Researcher: The target is a bacterial DinB-like domain-containing protein, with this sequence: MDPRLKRLQEEVASAIAAVPPERWHSGPPGKWCAAEILEHLYLTYTGTMKGLERMTAAGKPLAMSATWAQRGRFLVVLGLGWMPSGREAPAMALPRGLPPEKVLAEIGVKIREMDECIRRCEEKFGAKTKLLDHPILGPLTGTQWRKFHLVHGRHHAKQIRRRGELGER

The starting nanobody, numbered sequentially along its chain, is: QLQLVESGGGLVQPGGSLRLSCEASGFTVSEKLMYWYRQAPGKQRELVAFIVSNGFTHYADSVKGRFTISRDNAKNTVYLQMNSLRPEDTAIYYCVTTLYKNKKTKAYWGKGTPVTVSS

Modeller: Structures and outcomes here are computed rather than measured, with binding changes reflecting how a structure prediction model rates each variant's interface.

Researcher: What does swapping the binder's Lys103 to His, in CDR3, do?

Modeller: It is predicted to weaken binding, so the starting design remains the incumbent. Lysine only grazes target His25 and Arg96, and histidine grazes His25 and Gly97. Binder Trp109 also loses its hydrogen bond to target Glu22, so the cost may be indirect.

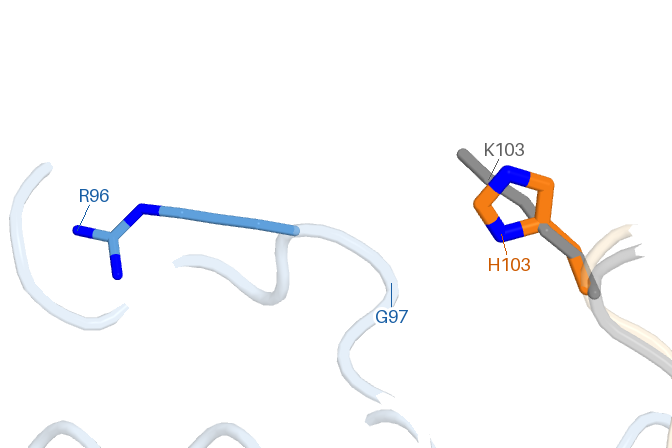
Lys103 to His near target Arg96 and Gly97, with the old side chain gray, the new one orange and target residues blue. The close-ups each come from a single predicted structure, whose polar contacts are dashed; the text follows the consensus of the predictions, so the two can differ.

Researcher: How about Glu31 to Asp, in CDR1?

Modeller: Predicted binding is about the same, and the incumbent stays. Either acid only brushes target Glu101, so shortening the side chain probably has little to disturb.

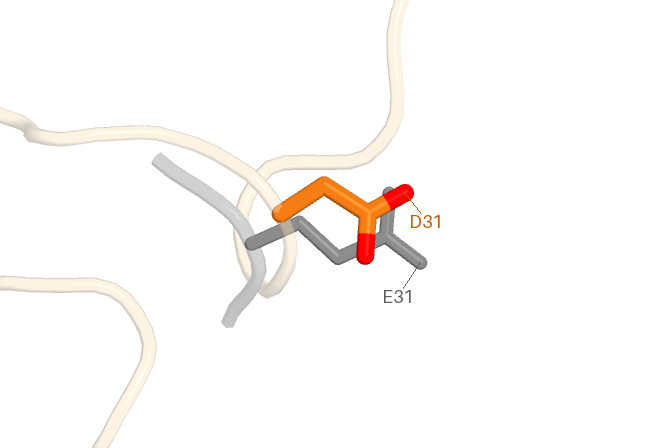
Glu31 to Asp, with no target residue close enough to draw.

Researcher: And Ala107 to His, in CDR3?

Modeller: Predicted affinity decreases sharply, so alanine stays. It rests against target Glu22, whereas the histidine variant cannot be placed reliably on the target. A ring may be too bulky where a methyl group fits.

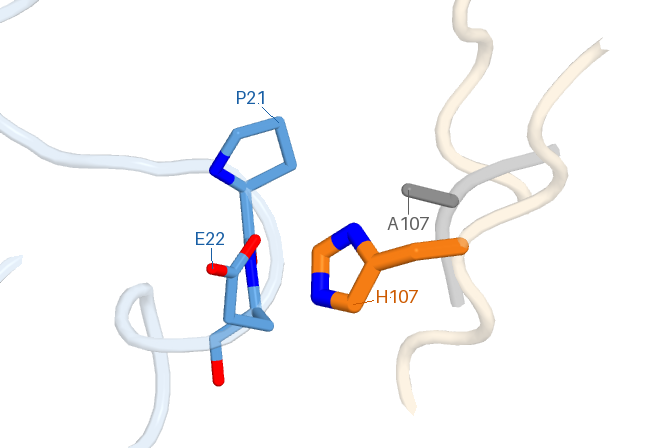
Ala107 to His beside target Pro21 and Glu22.

Researcher: What comes of Leu99 to Lys, in the same loop?

Modeller: Predicted affinity is essentially unchanged, and the swap is not kept. Neither residue touches the target consistently, which may be why the added charge is tolerated.

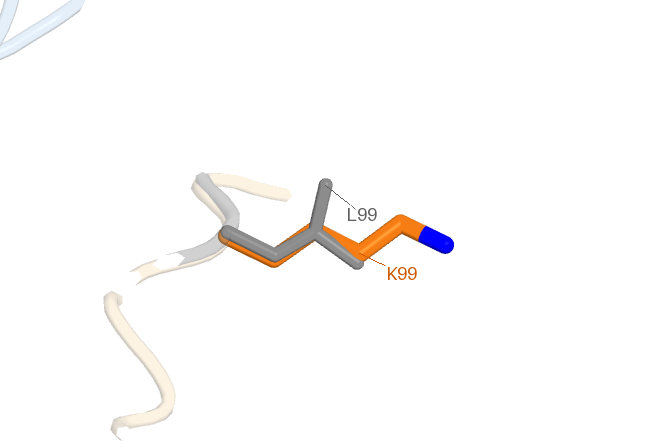
Leu99 to Lys, with no target residue near enough to show.

Researcher: What about His58 to Tyr, in CDR2?

Modeller: This variant is predicted to bind better and becomes the incumbent. Both rings lie against Ala13, Ser14 and Ala17 on a target helix. With the same partners, the contacts alone don't explain the gain, though the larger ring may cover these small side chains more fully.

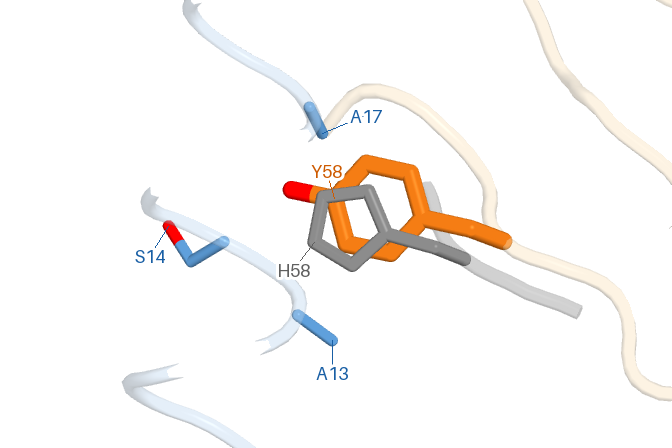
His58 to Tyr beside target Ala13, Ser14 and Ala17.

Researcher: With Tyr58 in place, how does Glu31 to Asp fare?

Modeller: It is predicted to bind about as well as the incumbent, which keeps Glu31. The faint touch on target Glu101 disappears with aspartate, suggesting that it contributes little.

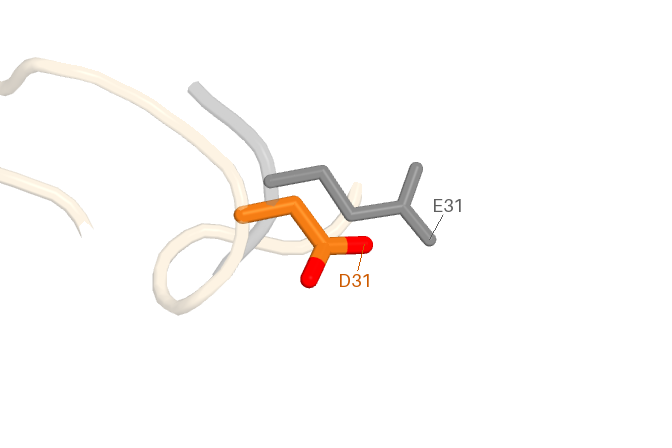
Glu31 to Asp, with no target residue within drawing range.

Researcher: What happens with Phe50 to His, in CDR2?

Modeller: Predicted binding is weaker, and Phe50 stays. Phenylalanine sits against target Ala17 and Leu104, while histidine holds no lasting contact. Binder Val52 also loses target Leu104, although binder Tyr35 gains target Trp24 and binder Phe56 gains target Val109. A smaller, polar ring probably suits this hydrophobic patch less well.

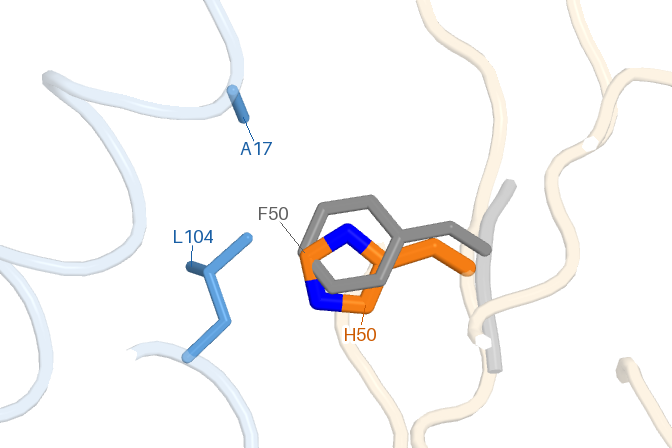
Phe50 to His beside target Ala17 and Leu104.

Researcher: And Tyr58 to Arg?

Modeller: That variant is predicted to bind far worse and is dropped. Tyrosine covers target Ala13, Ser14 and Ala17, but with arginine no dependable bound arrangement emerges. Those residues offer no countercharge, so a flexible, charged chain seems a poor substitute for a ring.

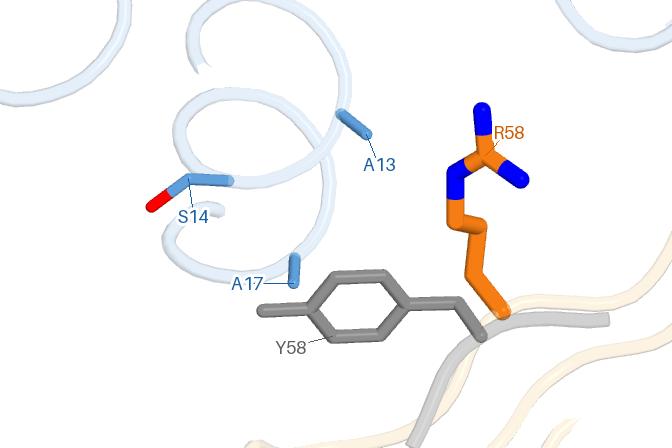
Tyr58 to Arg beside target Ala13, Ser14 and Ala17.

Researcher: What does Thr105 to Ile do in CDR3?

Modeller: Predicted affinity decreases, so the incumbent stands. Threonine touches target Pro21 and Trp24 and hydrogen bonds to target His25 through both backbone and side chain. Isoleucine lies against target Trp24, His25 and Pro100 without those bonds. Packing shifts elsewhere too, with gains and losses that include binder Leu33 leaving target Trp24 and Glu101. The added hydrophobic surface apparently cannot replace the hydroxyl.

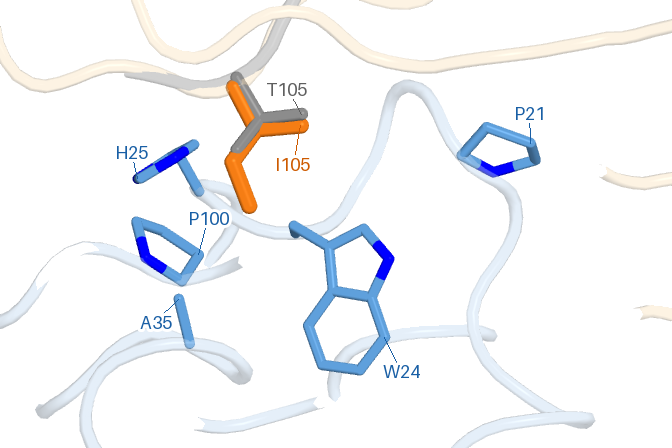
Thr105 to Ile among target Pro21, Trp24, His25 and Pro100.

Researcher: How does the trial of Tyr58 to Asn turn out?

Modeller: Predicted binding is much weaker, and tyrosine is retained. Its packing along target Ala13, Ser14 and Ala17 gives way to a complex too uncertain to interpret. As with arginine, the likely problem is losing the flat ring that histidine and tyrosine both supply.

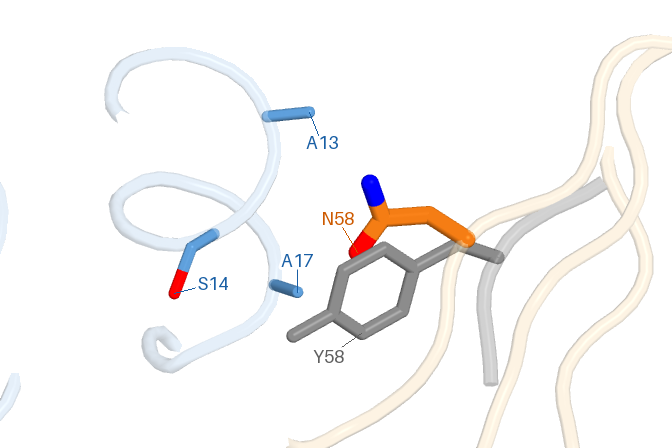
Tyr58 to Asn beside target Ala13, Ser14 and Ala17.

Researcher: What about Leu33 to Phe, in CDR1?

Modeller: The swap is predicted to weaken binding greatly and is discarded. Leucine nestles among target Trp24, Glu101 and Leu104, with its backbone hydrogen bonded to that glutamate. The phenylalanine variant has no convincing placement, perhaps because a rigid ring overfills the space.

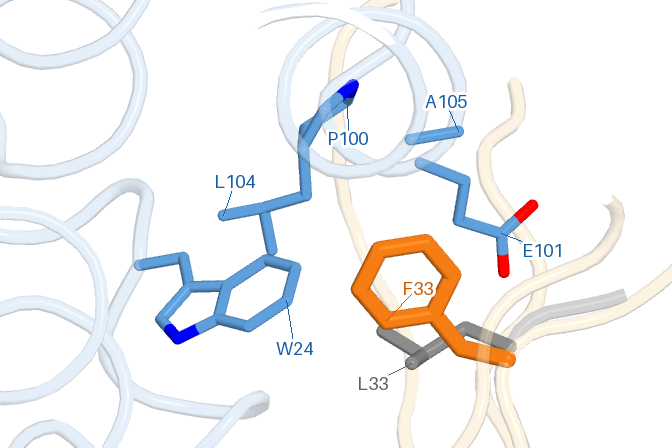
Leu33 to Phe among target Trp24, Glu101 and Leu104.

Researcher: And Tyr35 to Phe, also in CDR1?

Modeller: Predicted affinity increases, and Phe35 joins Tyr58 in the incumbent. Tyrosine contacts target Pro21, while phenylalanine reaches both Pro21 and Trp24. Removing the hydroxyl plausibly lets the ring settle against these nonpolar surfaces without burying a polar group.

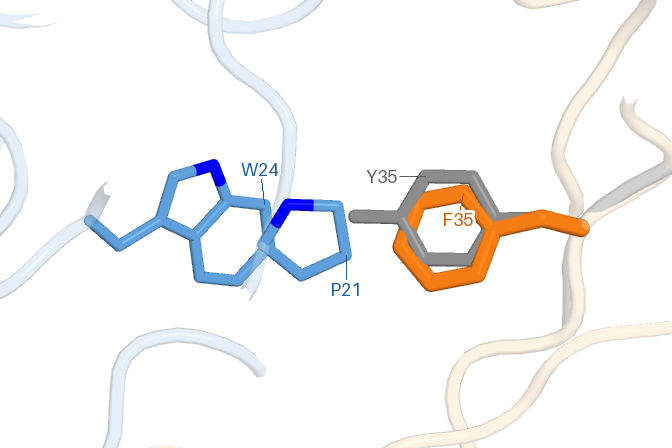
Tyr35 to Phe beside target Pro21 and Trp24.

Researcher: What follows from Val52 to Thr, in CDR2?

Modeller: It is predicted to strengthen binding, so Thr52 is carried forward too. In the incumbent, valine touches only target Ala105, whereas threonine also meets target Leu104. Binder Tyr100 gains packing against target Gly97, while binder Lys103 loses a hydrogen bond to the backbone of target Arg96. Valine and threonine are similar in shape, and no hydrogen bond to the target appears for the new hydroxyl, so the benefit may come from a subtle change in fit.

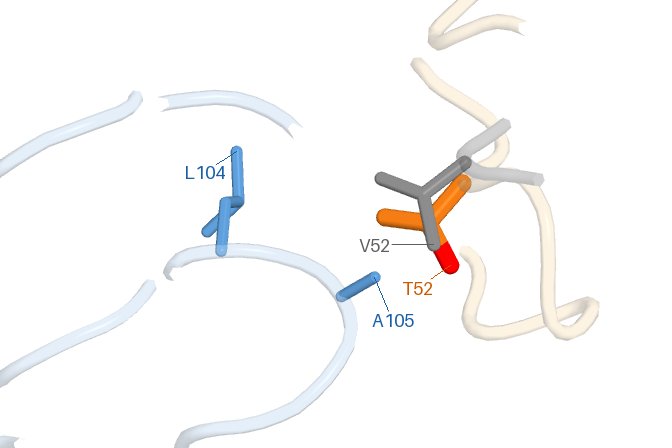
Val52 to Thr beside target Leu104 and Ala105.

Researcher: How about Asn54 to Asp, in that same loop?

Modeller: The variant is predicted to bind worse, and Asn54 stays. Both residues touch target Ala105, but only asparagine hydrogen bonds to its backbone. An amide can donate to a backbone carbonyl and a carboxylate cannot, which probably explains the loss. Binder Trp109 also lets go of target Glu22, and binder Tyr100 loses its packing against target Gly97.

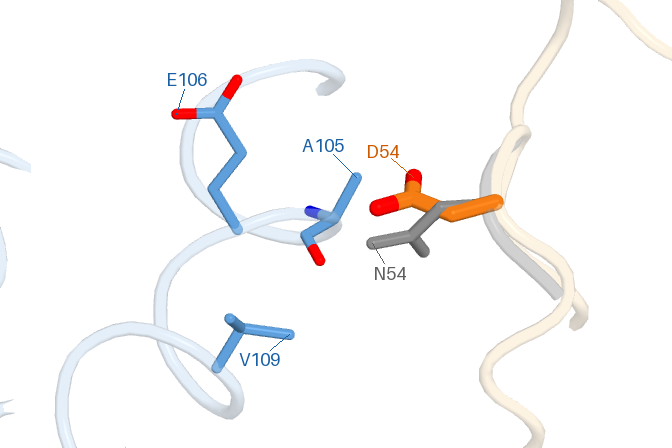
Asn54 to Asp near target Ala105, Glu106 and Val109.

Researcher: What does Leu33 to Gly do?

Modeller: Predicted binding is weaker, so leucine remains. Glycine makes a backbone hydrogen bond to target Glu101 but gives up leucine's packing against target Trp24, Glu101 and Leu104, presumably leaving a gap. Among other shifts, binder Phe35 trades target Pro21 for Leu104, and binder Trp109 loses its hydrogen bond to target Glu22.

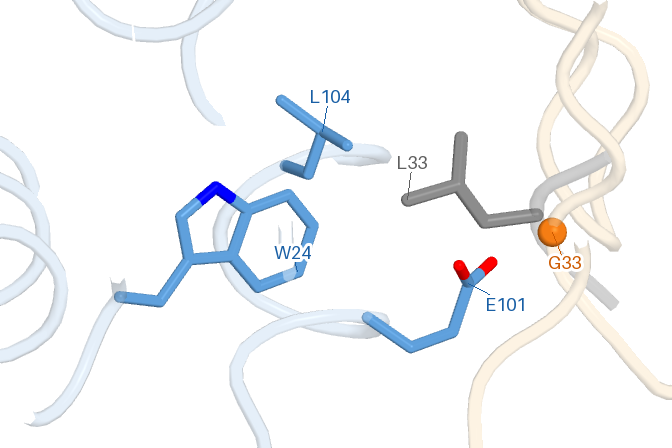
Leu33 to Gly among target Trp24, Glu101 and Leu104.

Researcher: And Thr105 to Arg?

Modeller: Predicted affinity decreases steeply, and the incumbent holds. Threonine touches target Trp24 and bonds to target His25 through backbone and side chain. Arginine keeps all but the backbone bond, reaches target Pro21, Glu22 and Pro100, and forms a salt bridge with target Glu101. However, binder Lys32 and Thr98 lose their bonds to that glutamate, and binder Tyr100 loses its bond to target Gly97. Arginine seems to compete for a partner that is already well served.

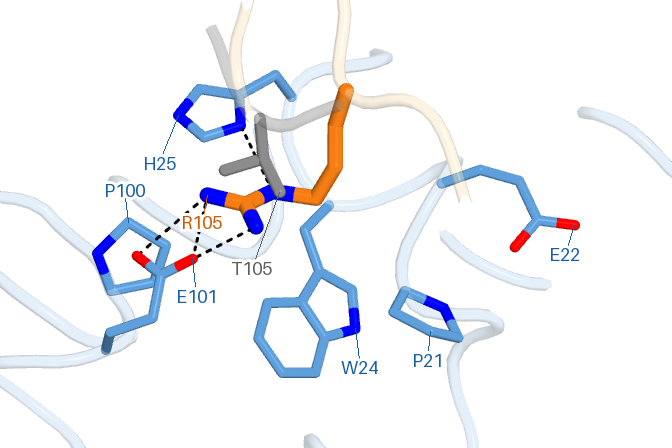
Thr105 to Arg among target Pro21, Glu22, Trp24, His25, Pro100 and Glu101.

Researcher: What about Leu33 to Tyr?

Modeller: It is predicted to bind far worse and is not kept. Leucine fits against target Trp24, Glu101 and Leu104, while tyrosine yields no trustworthy complex. Together with phenylalanine and glycine, this suggests a snug space that tolerates overfilling even less than emptying.

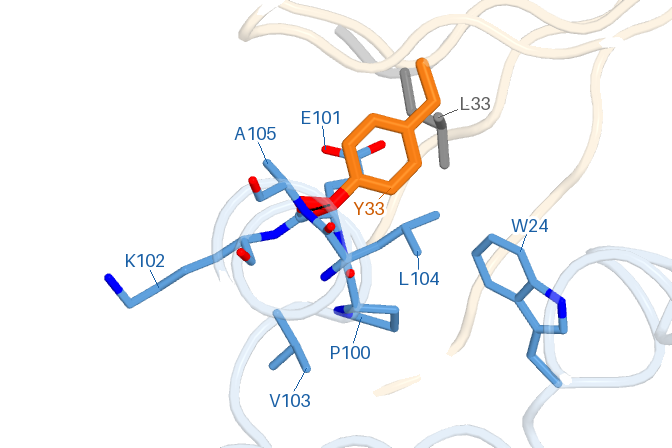
Leu33 to Tyr among target Trp24, Pro100, Glu101, Leu104 and Ala105.

Researcher: Which design is best overall?

Modeller: The one combining His58 to Tyr, Tyr35 to Phe and Val52 to Thr. It is predicted to bind far better than the starting nanobody, with a confidently modelled interface. Its sequence is: QLQLVESGGGLVQPGGSLRLSCEASGFTVSEKLMFWYRQAPGKQRELVAFITSNGFTYYADSVKGRFTISRDNAKNTVYLQMNSLRPEDTAIYYCVTTLYKNKKTKAYWGKGTPVTVSS

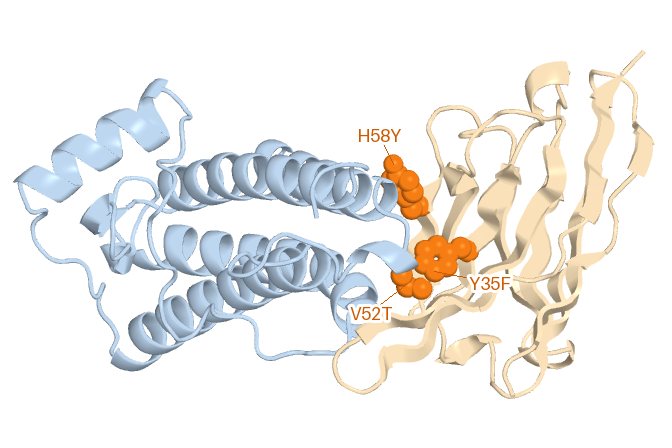
The final complex, with the target pale blue, the binder pale orange and the side chains that differ from the start as orange spheres.

Researcher: So what does this target want from a binder?

Modeller: The predictions favor closely fitted packing on its helices. That means aromatic rings at binder positions 58, 50 and 35: tyrosine over target Ala13, Ser14 and Ala17, phenylalanine against target Ala17 and Leu104, and phenylalanine against target Pro21 and Trp24. They also favor a medium-sized aliphatic residue, leucine, at binder position 33, and compact threonine at 52.

Around that packing, the favored design keeps specific polar pairs. Binder Lys32 and Thr98 engage target Glu101, binder Thr105 bonds to target His25, and binder Trp109 bonds to target Glu22. Binder Asn54 and Tyr100 bond to the target backbone at Ala105 and Gly97, respectively. Of these binder residues, only Asn54 and Thr105 are probed directly by swaps.

Binder positions 31 and 99 appear indifferent to the changes tried. The predictions disfavor histidine at 50, 103 or 107, an aromatic or glycine at 33, losing the ring at 58, an acid at 54, and replacing the hydroxyl at 105, even with a side chain that reaches more of the target.